# Antibody Fv mutations against indole-3-glycerol phosphate synthase

The target was indole-3-glycerol phosphate synthase (trpC) from Aeropyrum pernix.

Target sequence: MRDSFLQKAIASAKDRTSLLEEIAGNCSPKPGRPSLSSSIREWVYRVGGAVIAEYKRCSPSAGAISTLDPVSYVQATRDASAAYSVLTEPNWFCGSIELIPYFARYKPVLAKDFIVSETQIRIAACMGASAALLIMEALTPRELQELAAAASRYGVEVLVETPDASHAVEASRLAPGSIIGVNSRDLKTLRVDYEAMLREVSKAREQLPGEVILVAESGIDSPDKALKAFKAGAQAILVGTAFMKNPQLREKILAELLQIP

Starting Fv: VH: EVQLVQSGAEVKKPGESLKISCKGSGYSFTSYWIEWVRQMPGKGLEWMGEIDPSDSYTKYEKNFKGQVTISADKSISTAYLQWSSLKASDTAMYYCARGTEWDLSPKYAFDIWGQGTLVTVSS VL: EIVLTQSPGTLSLSPGERATLSCRSSQELVHDDSNTYLHWYQQKPGQAPRLLIYKVSNRDSGIPDRFSGSGSGTDFTLTISRLEPEDFAVYYCMQGTHYPLTFGGGTKVEIK

The two are predicted to dock like this:
């Protein structure tokens, strides 16, 4: 039986967690970490939408995306980003938990990995992360609830990544208070379905309370796509490869957003 | 040798059901997606959808969703395209193709194609 | 939905001539891995399509070196450096990373 990429990533994450427990010991979450949700809400209030800039050096399908270093990326993106999404997964995304501090001193950081244990959440917070990613498709409902509860105990917010509106509603029920993402990337094929993502964001917005923060993920590589995601009901967008290739794209998106009446 | 062999041509009337097949051989059937492509008479190629034969996970193009069913039986290395009620507008050539291998360096190309199944729907 | 526009619709040439086929995407095809998954297929009359070129410029196994692909952004080209009698066919481009997967409308290369 062939293991999917997601199954391989989960197995790898379990192995990595054992090593992390041995190395990191009993570190405590850093004090004074800023709130991801508060930053998103502030940007929505001020300009009608928020941008989460993702630092991602590699991808599963081809390896290296960019050689841009974290300092240069921050300099190009920080003034107009509400937050950073930082890949910490080392095998397919060339990430590391050690990247978190480079970003956390400037903005709230979402630690982006295949999170399967509370140890990963605690260690991300030790490095300064404000939030952690939970992938709904990688977790049973009970696991999602348990990891969200653990995150709360460590003072870590949760972004739950979901494939569609029905899962977004269920995620909000299972993990109350979490930020909800709708991902245009199919986790089995790694292909992007931007139009379906827009429909599912719109459906999710209709079914979720207005205070629930909704994030559109993946496939946003132009100002037009960004504006459409905001119009569909997302409060934030998460942009990776397009920003790694053209960090100035973020400012173009902001300029377009400010021109909407 | 690696090949996809499709079931033979079909002549049907509107309202009839139909299930056509695509059998893979010479490779690990569950290691690749199977794609379905329609070609209407004198027209180009249209992607209909795909299936992962290992677990039957499917994706459909929006206009075909609910109009056809894509399925697979991995025990006999066979994928299927199925209509519950054919329309005259379903008259076309239908190809199956081997899609991307599930690995870390996918091509996302269709490298092996079946010979096609001509479906004719007329009253 | 990504629209792939091929031009010309028909290209009438003699054997030995150079063929240049264009495929234009309605948007950039950059995938998360910075690769471009734009592919070319050949379809002869009465036959199934055959993969020629994958990921813009890579020839599939067994494809003659007279076939080459190039391009970036939204503009892509298939070149046949000198046409052979067996090359008179319809050529399709396809993008493989954005749902729905889409083909171009095709370019028919026919004998003048």
């Amino acid at each position: 039986m062939r293991d999917s990429f997601l199954q391989k990533a989960i197995a790898s994450a379990k192995d990595r967690t054992s090593l992390l427990e041995e190395i990191a010991g009993n570190c405590s979450p850093k004090p004074g970490r800023p709130s991801l949700s508060s930053s998103i809400r502030e940007w929505v209030y001020r300009v009608g939408g928020a941008v989460i800039a993702e630092y991602k050096r590699c991808s599963p399908s081809a390896g290296a995306i960019s050689t841009l270093d974290p300092v240069s990326y921050v300099q190009a993106t920080r003034d107009a980003s509400a937050a950073y999404s930082v890949l910490t997964e080392p095998n397919w995304f060339c990430g590391s938990i050690e990247l978190i501090p480079y970003f956390a001193r400037y903005k709230p950081v979402l630690a982006k990995d295949f999170i399967v244990s509370e140890t990963q959440i605690r260690i991300a917070a030790c490095m300064g992360a404000s939030a952690a990613l939970l992938i709904m498709e990688a977790l049973t409902p009970r696991e999602l609830q348990e990891l969200a509860a653990a995150a709360s105990r460590y003072g870590v917010e949760v972004l739950v990544e979901t494939p569609d509106a029905s899962h977004a509603v269920e995620a909000s029920r299972l993990a109350p208070g979490s930020i909800i993402g709708v991902n245009s990337r199919d986790l089995k094929t790694l292909r992007v379905d931007y139009e379906a993502m827009l429909r599912e964001v719109s459906k999710a917005r209709e079914q979720l309370p207005g205070e629930v923060i909704l994030v559109a993920e993946s496939g946003i590589d132009s100002p037009d796509k960004a504006l459409k995601a905001f119009k569909a009901g997302a409060q934030a967008i998460l942009v990776g490869t397009a920003f790694m290739k053209n960090p100035q794209l973020r400012e173009k998106i902001l300029a377009e957003l400010l021109q909407i009446p | 040798e690696v090949q996809l062999v499709q079931s033979g041509a079909e002549v049907k009337k509107p309202g009839e059901s139909l299930k056509i097949s695509c059998k893979g051989s010479g490779y690990s059937f569950t290691s690749y997606w199977i794609e379905w492509v329609r070609q209407m008479p004198g027209k180009g190629l249209e992607w209909m959808g795909e299936i992962d034969p290992s677990d039957s996970y499917t994706k459909y193009e929006k206009n075909f969703k609910g109009q056809v069913t894509i399925s697979a039986d991995k025990s006999i290395s066979t994928a299927y395209l199925q209509w519950s009620s054919l329309k005259a507008s379903d008259t076309a050539m239908y190809y199956c193709a081997r899609g991307t291998e599930w690995d870390l360096s996918p091509k996302y190309a269709f490298d092996i194609w079946g010979q096609g199944t001509l479906v004719t729907v007329s009253s | 939905e990504i629209v792939l526009t091929q031009s010309p619709g028909t290209l009438s040439l003699s054997p030995g001539e150079r063929a240049t086929l264009s495929c234009r995407s309605s948007q950039e095809l950059v995938h998360d891995d910075s690769n471009t998954y734009l592919h070319w297929y050949q379809q002869k009359p009465g036959q199934a399509p055959r993969l020629l070129i994958y990921k813009v410029s890579n020839r599939d196994s067994g494809i003659p070196d007279r076939f080459s692909g190039s391009g970036s952004g939204t503009d892509f080209t298939l070149t046949i450096s000198r046409l052979e009698p067996e090359d008179f066919a319809v050529y399709y481009c396809m993008q493989g990373t954005h749902y729905p997967l889409t083909f171009g409308g095709g370019t028919k290369v026919e004998i003048k």

All structures and mutation effects described here came from computation, and none was measured in an experiment.

1. The first mutant was H:E101Y/L:E28S/L:Y99W (H: and L: mark the Fv's heavy and light chains, each numbered sequentially; target residues have no prefix). The original residues, in CDR-H3, CDR-L1 and CDR-L3, had no assignable contacts because the starting Fv could not be placed reliably on the target. The mutant was an equally poor predicted binder. It found no settled position either, so the starting Fv remained the parent sequence.

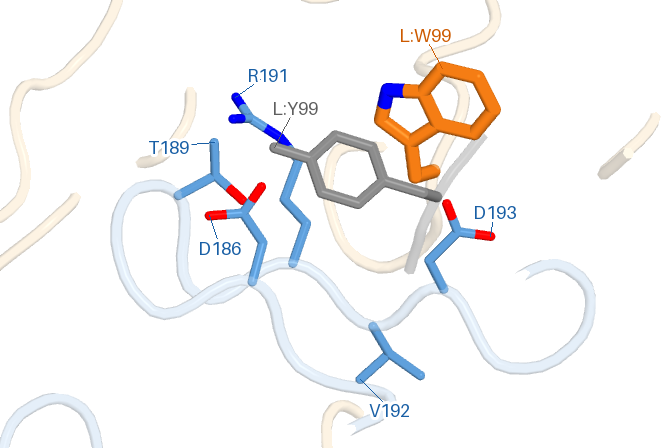
L:Y99W is shown with the old side chain in gray, the new one in orange, and target D186, T189, R191, V192 and D193 in blue. Each close-up shows one of several predicted models, with close polar atoms joined by dashes; only those that persist from model to model count as bonds in the text.

2. H:E101Y/L:T97Y paired the same CDR-H3 mutation with a tyrosine in CDR-L3, again replacing residues with no defined contacts. This mutant was expected to be a far stronger binder and became the parent sequence. L:Y97 hydrogen-bonded to target R185, lay against R191 and V192, and made a backbone-to-backbone hydrogen bond with V192. H:Y101 had no consistent partner. Tyrosine at L:97 plausibly helped by offering both a ring for packing and a hydroxyl with long reach, although neither mutation was tested alone.

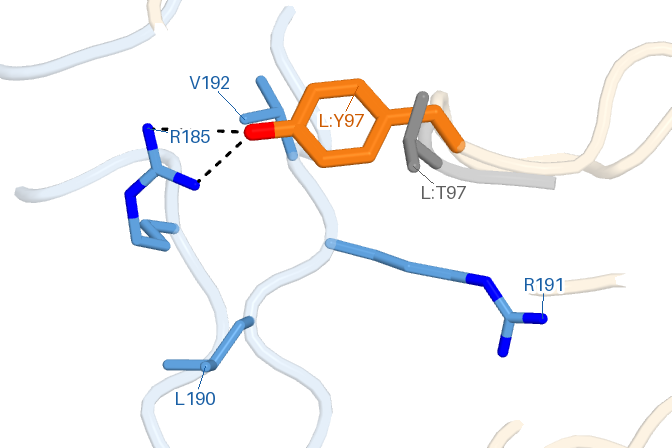
L:T97Y is shown with target R185, L190, R191 and V192.

3. H:W33Q/H:Y57R/L:Y99S replaced aromatic residues facing one target loop. H:W33 in CDR-H1 had rested on K188 and T189, while H:Y57 in CDR-H2 had hydrogen-bonded to D186 and packed against it and K188. L:Y99 had covered T189, R191 and D193, with hydrogen bonds to T189 and, backbone to backbone, V192. The result was a far poorer predicted binder, which was set aside. No reliable pose remained. Lost ring packing was a likely cause, perhaps compounded by an arginine near the positive K188, but the effects could not be separated.

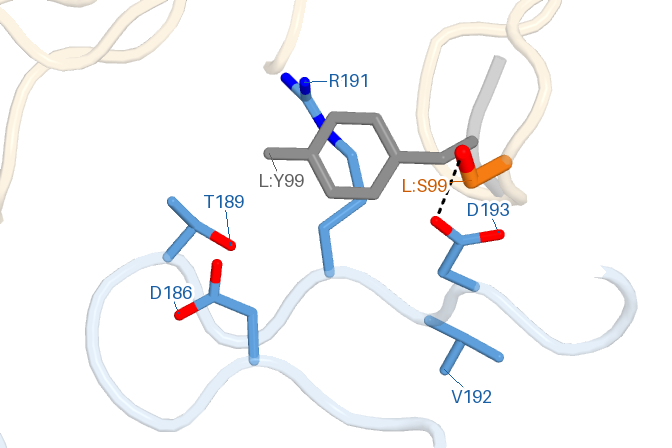
L:Y99S is shown with target D186, T189, R191, V192 and D193.

4. The next mutant carried H:D55S/H:Y108I/L:Y99H. In the parent sequence, H:D55 in CDR-H2 formed a salt bridge with target K188, and H:Y108 in CDR-H3 leaned on R191 while hydrogen-bonding to the T189 backbone. L:Y99 lay along the same loop. A much weaker binder was expected, and the parent sequence was kept. The Fv could no longer be placed with confidence, probably because a charge pair and tyrosine contacts on that loop were disturbed together.

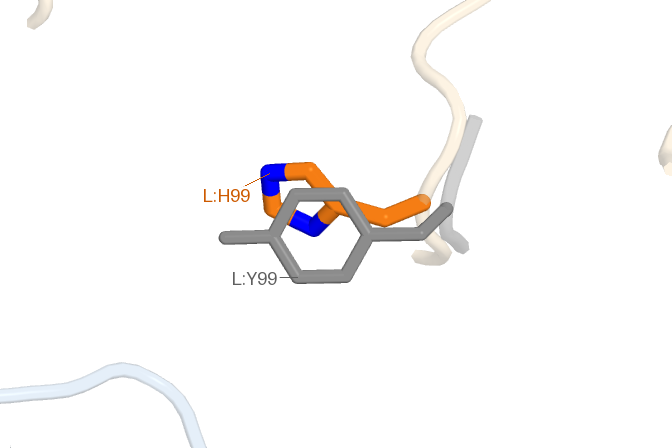
L:Y99H is shown with the old binder laid onto the new pose and no target residue close enough to draw.

5. H:L104Y/L:E28S/L:Y97S altered a CDR-H3 leucine that packed against target W92, a glutamate with no regular contact, and the tyrosine that met R185, R191 and V192. This was a far poorer predicted binder and was not carried forward. It had no dependable pose from which to read contacts. Serine may have supported CDR-L3 poorly, or tyrosine may have been too bulky at H:104; the result did not establish that L:97 had to be aromatic.

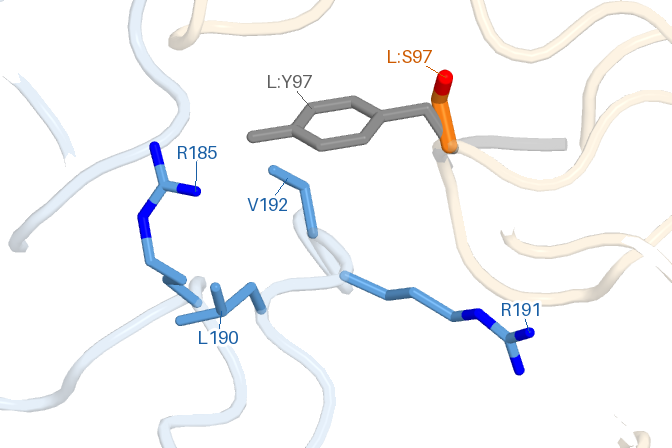
L:Y97S is shown with target R185, L190, R191 and V192.

6. H:S54D/L:E28S/L:H31F involved peripheral positions. H:S54 in CDR-H2 and L:E28 had no persistent contacts, and L:H31 in CDR-L1 only grazed target T241. The mutant was about as good a predicted binder as the parent sequence, which stayed in place. H:D54 brushed M1 and R2, L:F31 still grazed T241, and L:S28 remained free. Elsewhere, L:Y37 gained a hydrogen bond to the S61 backbone. The new side chains apparently engaged too little of the target to matter.

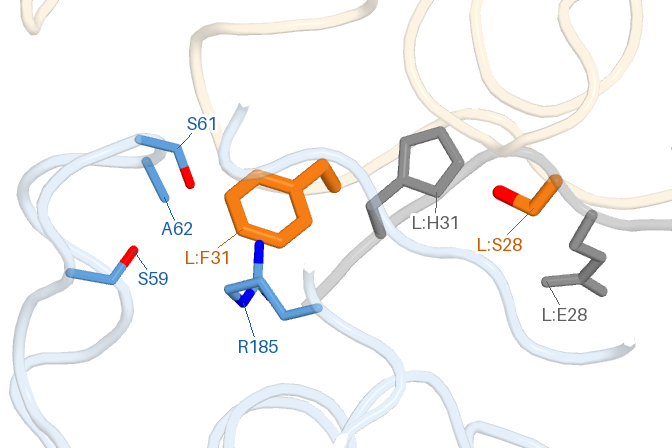
L:H31F/L:E28S is shown with target S59, S61, A62 and R185.

7. In H:S105E/L:E28S/L:Y97D, the replaced CDR-H3 serine had lightly touched target P60 and S61, L:E28 had been free, and L:Y97 had engaged R185, R191 and V192. The mutant was expected to be a slightly stronger binder and became the parent sequence. L:D97 kept only the backbone bond with V192, and neither H:E105 nor L:S28 held a contact. CDR-H3 contacts were redistributed: H:Y101 took over packing against R2 from H:W102, which gained P60 and L190, while H:L104 left W92. That rearrangement may have offset the lost ring, and aspartate may have been tolerated because target arginines lay nearby.

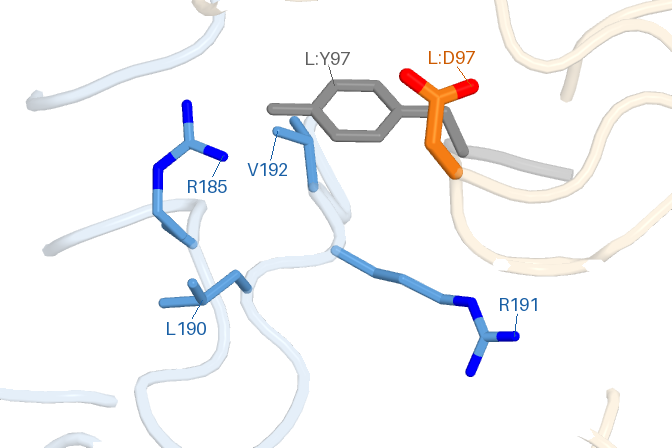
L:Y97D is shown with target R185, L190, R191 and V192.

8. The single mutation H:D52Q replaced a CDR-H2 aspartate that packed against target K188 and formed a salt bridge with it. It gave a far poorer predicted binder and was dropped. The modelled complex lost its defined arrangement. Glutamine is neutral and longer than aspartate, so the likeliest explanation was that the site beside K188 needed a negative charge, a compact side chain, or both.

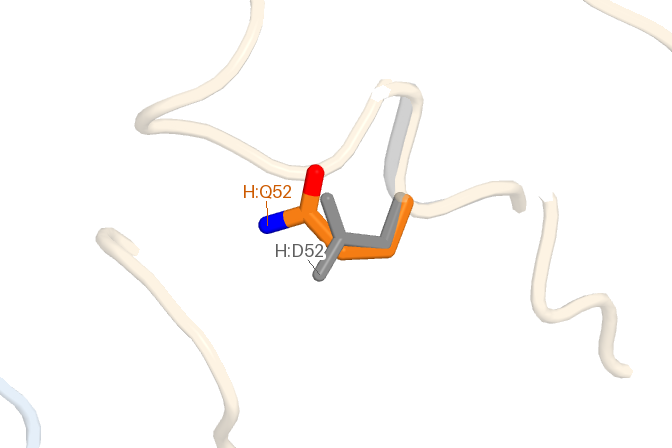
H:D52Q is shown with the old binder laid onto the new pose and no target residue within drawing range.

9. L:V30E/L:D97Y changed a CDR-L1 valine with no stable contact and restored tyrosine where aspartate had made only the backbone bond to target V192. A stronger binder was expected, and this mutant became the parent sequence. L:Y97 retained that bond, packed against V192 and hydrogen-bonded to R185 and the L190 backbone. L:E30 just reached K245, the L:H31 backbone gained a hydrogen bond to that lysine, and L:Y99 added packing against V192. Fuller coverage of the target loop probably contributed, as may an acid near K245, but their shares were unresolved.

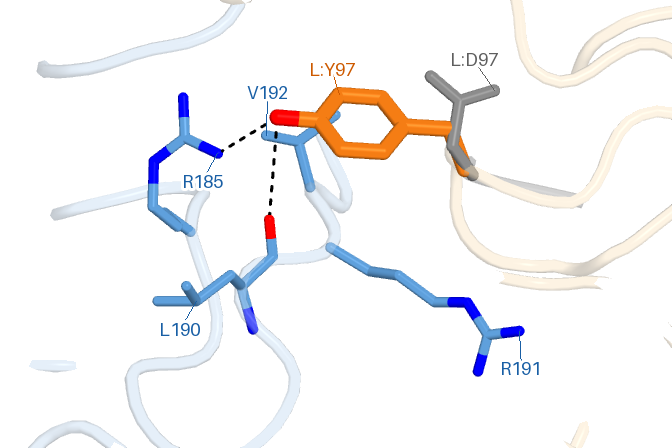
L:D97Y is shown with target R185, L190, R191 and V192.

10. H:E105S/L:S34G reverted a glutamate that had no lasting contact and removed a CDR-L1 side chain that skimmed target A62, A64, I65 and K245. The mutant was expected to be a much weaker binder, so the parent sequence stood. No trustworthy pose emerged, a loss that such faint contacts did not explain. Since serine at H:105 had been compatible with a pose in mutant 2, added flexibility from glycine in CDR-L1 was a possible, unproven cause.

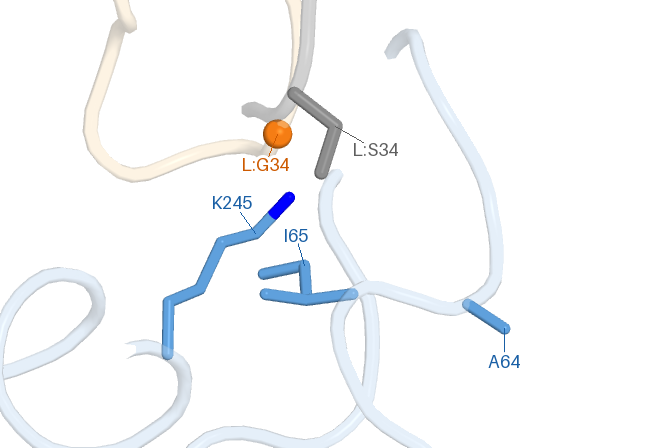
L:S34G is shown with target A64, I65 and K245.

11. L:D33Y/L:H98S replaced a CDR-L1 aspartate that hydrogen-bonded to target S61 and packed against A62, along with a CDR-L3 histidine in marginal contact with V192. The mutant was neither a clearly better nor a clearly poorer predicted binder and was not adopted. L:Y33 lay against T241, A242 and K245, with a hydrogen bond from its backbone to K245, while L:S98 stayed marginal. L:D32 gained hydrogen bonds to S61 and T241, but the L:H31 bond to K245 and the L:Y99 packing against V192 disappeared. Gains and losses seemed to cancel.

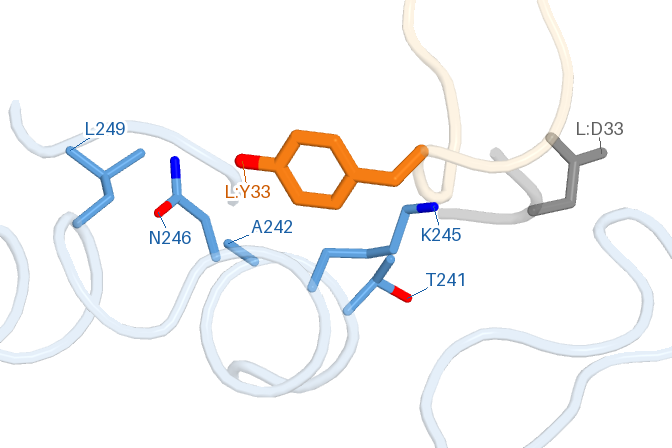
L:D33Y is shown with target T241, A242, K245, N246 and L249, with the old binder laid onto the new pose.

12. H:L104S changed only the CDR-H3 leucine, which by then had no sustained target contact. The outcome was a far poorer predicted binder, and the leucine was retained. H:S104 scarcely met target P60. Salt bridges from H:D52 to K188 and from H:D103 to R2 were lost, as was the L:H31 bond to K245. New bridges from H:E35 to R191 and from H:K59 to D193 did not compensate. The leucine therefore seemed to act indirectly, perhaps by supporting the shape of CDR-H3.

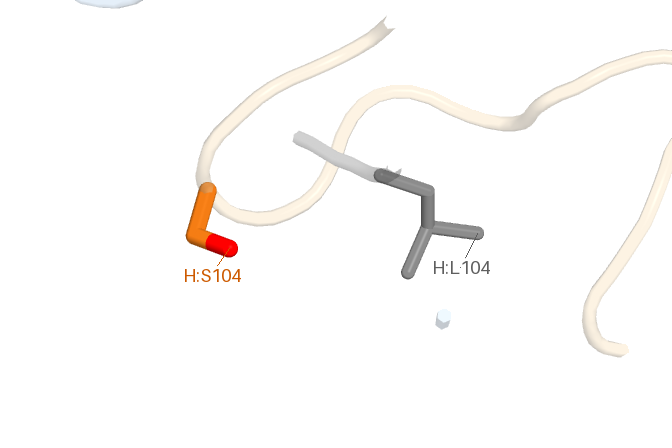
H:L104S is shown with the old binder laid onto the new pose and no target residue near enough to appear.

13. L:H31Y replaced the CDR-L1 histidine whose backbone hydrogen-bonded to target K245. A binder of about the same strength was expected, and the parent sequence was unchanged. L:Y31 packed against D221 and made a backbone-to-backbone bond with A242. L:S34 and L:N35 gained hydrogen bonds to the backbones of A64 and A62, respectively, while L:Y99 lost its packing against V192. Together with the phenylalanine in mutant 6, this suggested that the position accepted different rings without a clear preference.

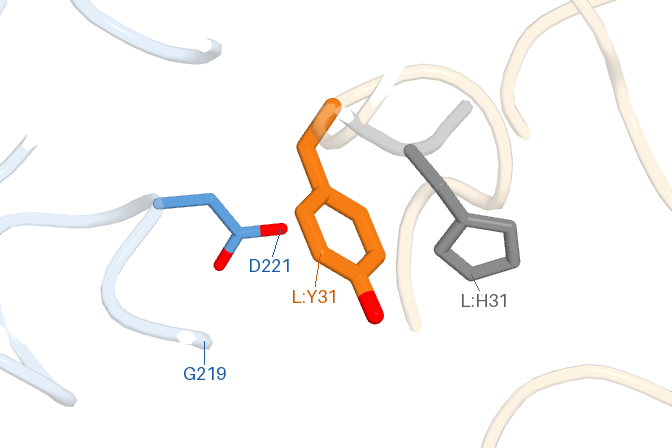
L:H31Y is shown with target G219 and D221.

14. L:D33E/L:S34G/L:N35Y rewrote consecutive CDR-L1 residues. L:D33 had engaged target S61 and A62, L:N35 had touched them lightly, and L:S34 had skimmed A62, A64, I65 and K245. The mutant was a poorer predicted binder and was not kept. In a shifted pose, L:E33 formed a salt bridge with R185 and hydrogen bonds to S59, S61 and T241, and L:Y35 lay against S61 and A62. However, H:W102 lost P60 and L190, and H:D103 lost its bridge to R2. The local gains apparently came at the expense of CDR-H3. L:S34G was shared with mutant 10 but was never tested alone.

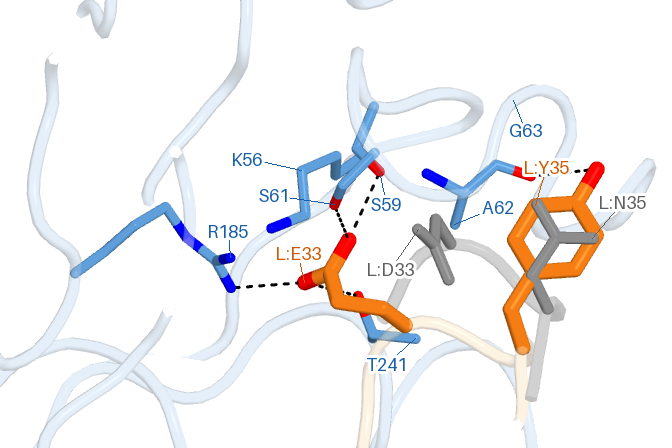
L:D33E/L:N35Y is shown with target K56, S59, S61, A62, G63, R185 and T241.

The best design was mutant 9, which carried H:E101Y/H:S105E/L:E28S/L:V30E/L:T97Y relative to the start. It was a far better predicted binder than the starting Fv, and its interface was modelled with moderate confidence.

Final Fv: VH: EVQLVQSGAEVKKPGESLKISCKGSGYSFTSYWIEWVRQMPGKGLEWMGEIDPSDSYTKYEKNFKGQVTISADKSISTAYLQWSSLKASDTAMYYCARGTYWDLEPKYAFDIWGQGTLVTVSS VL: EIVLTQSPGTLSLSPGERATLSCRSSQSLEHDDSNTYLHWYQQKPGQAPRLLIYKVSNRDSGIPDRFSGSGSGTDFTLTISRLEPEDFAVYYCMQGYHYPLTFGGGTKVEIK

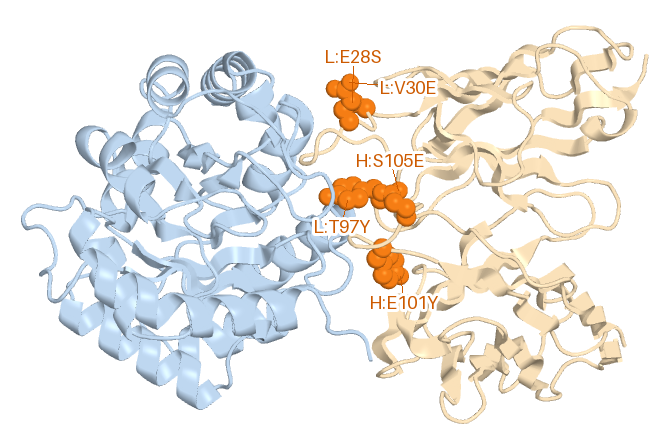
The final complex is shown with the target in pale blue, the binder in pale orange, and side chains that differ from the start as orange spheres.

The predictions favored aromatic and acidic side chains around the target loop from R185 to D193. The best design used tyrosines at L:97 and L:99, combining packing and side-chain hydrogen bonds with backbone bonds to V192, although aspartate was tolerated at L:97 in one combination. Aspartate at H:52, opposite K188, and leucine at H:104 had the clearest support from single mutations. H:W33, H:D55, H:Y57, H:Y108 and L:Y99 appeared worth keeping, on evidence from combined mutations only. Other modelled anchors were never mutated: H:W102 against F5, P60, W92 and L190, H:D103 against R2 and K8, H:E50 against R191, and L:D32 against K56 and R185.

The predictions left room for variation at L:28, L:31 and L:33. They disfavored neutralizing the acids facing K188, stripping rings from around that loop, replacing H:L104 with serine and, less certainly, placing glycine at L:34. Extra CDR-L1 contacts brought no predicted benefit when established ones were lost in exchange.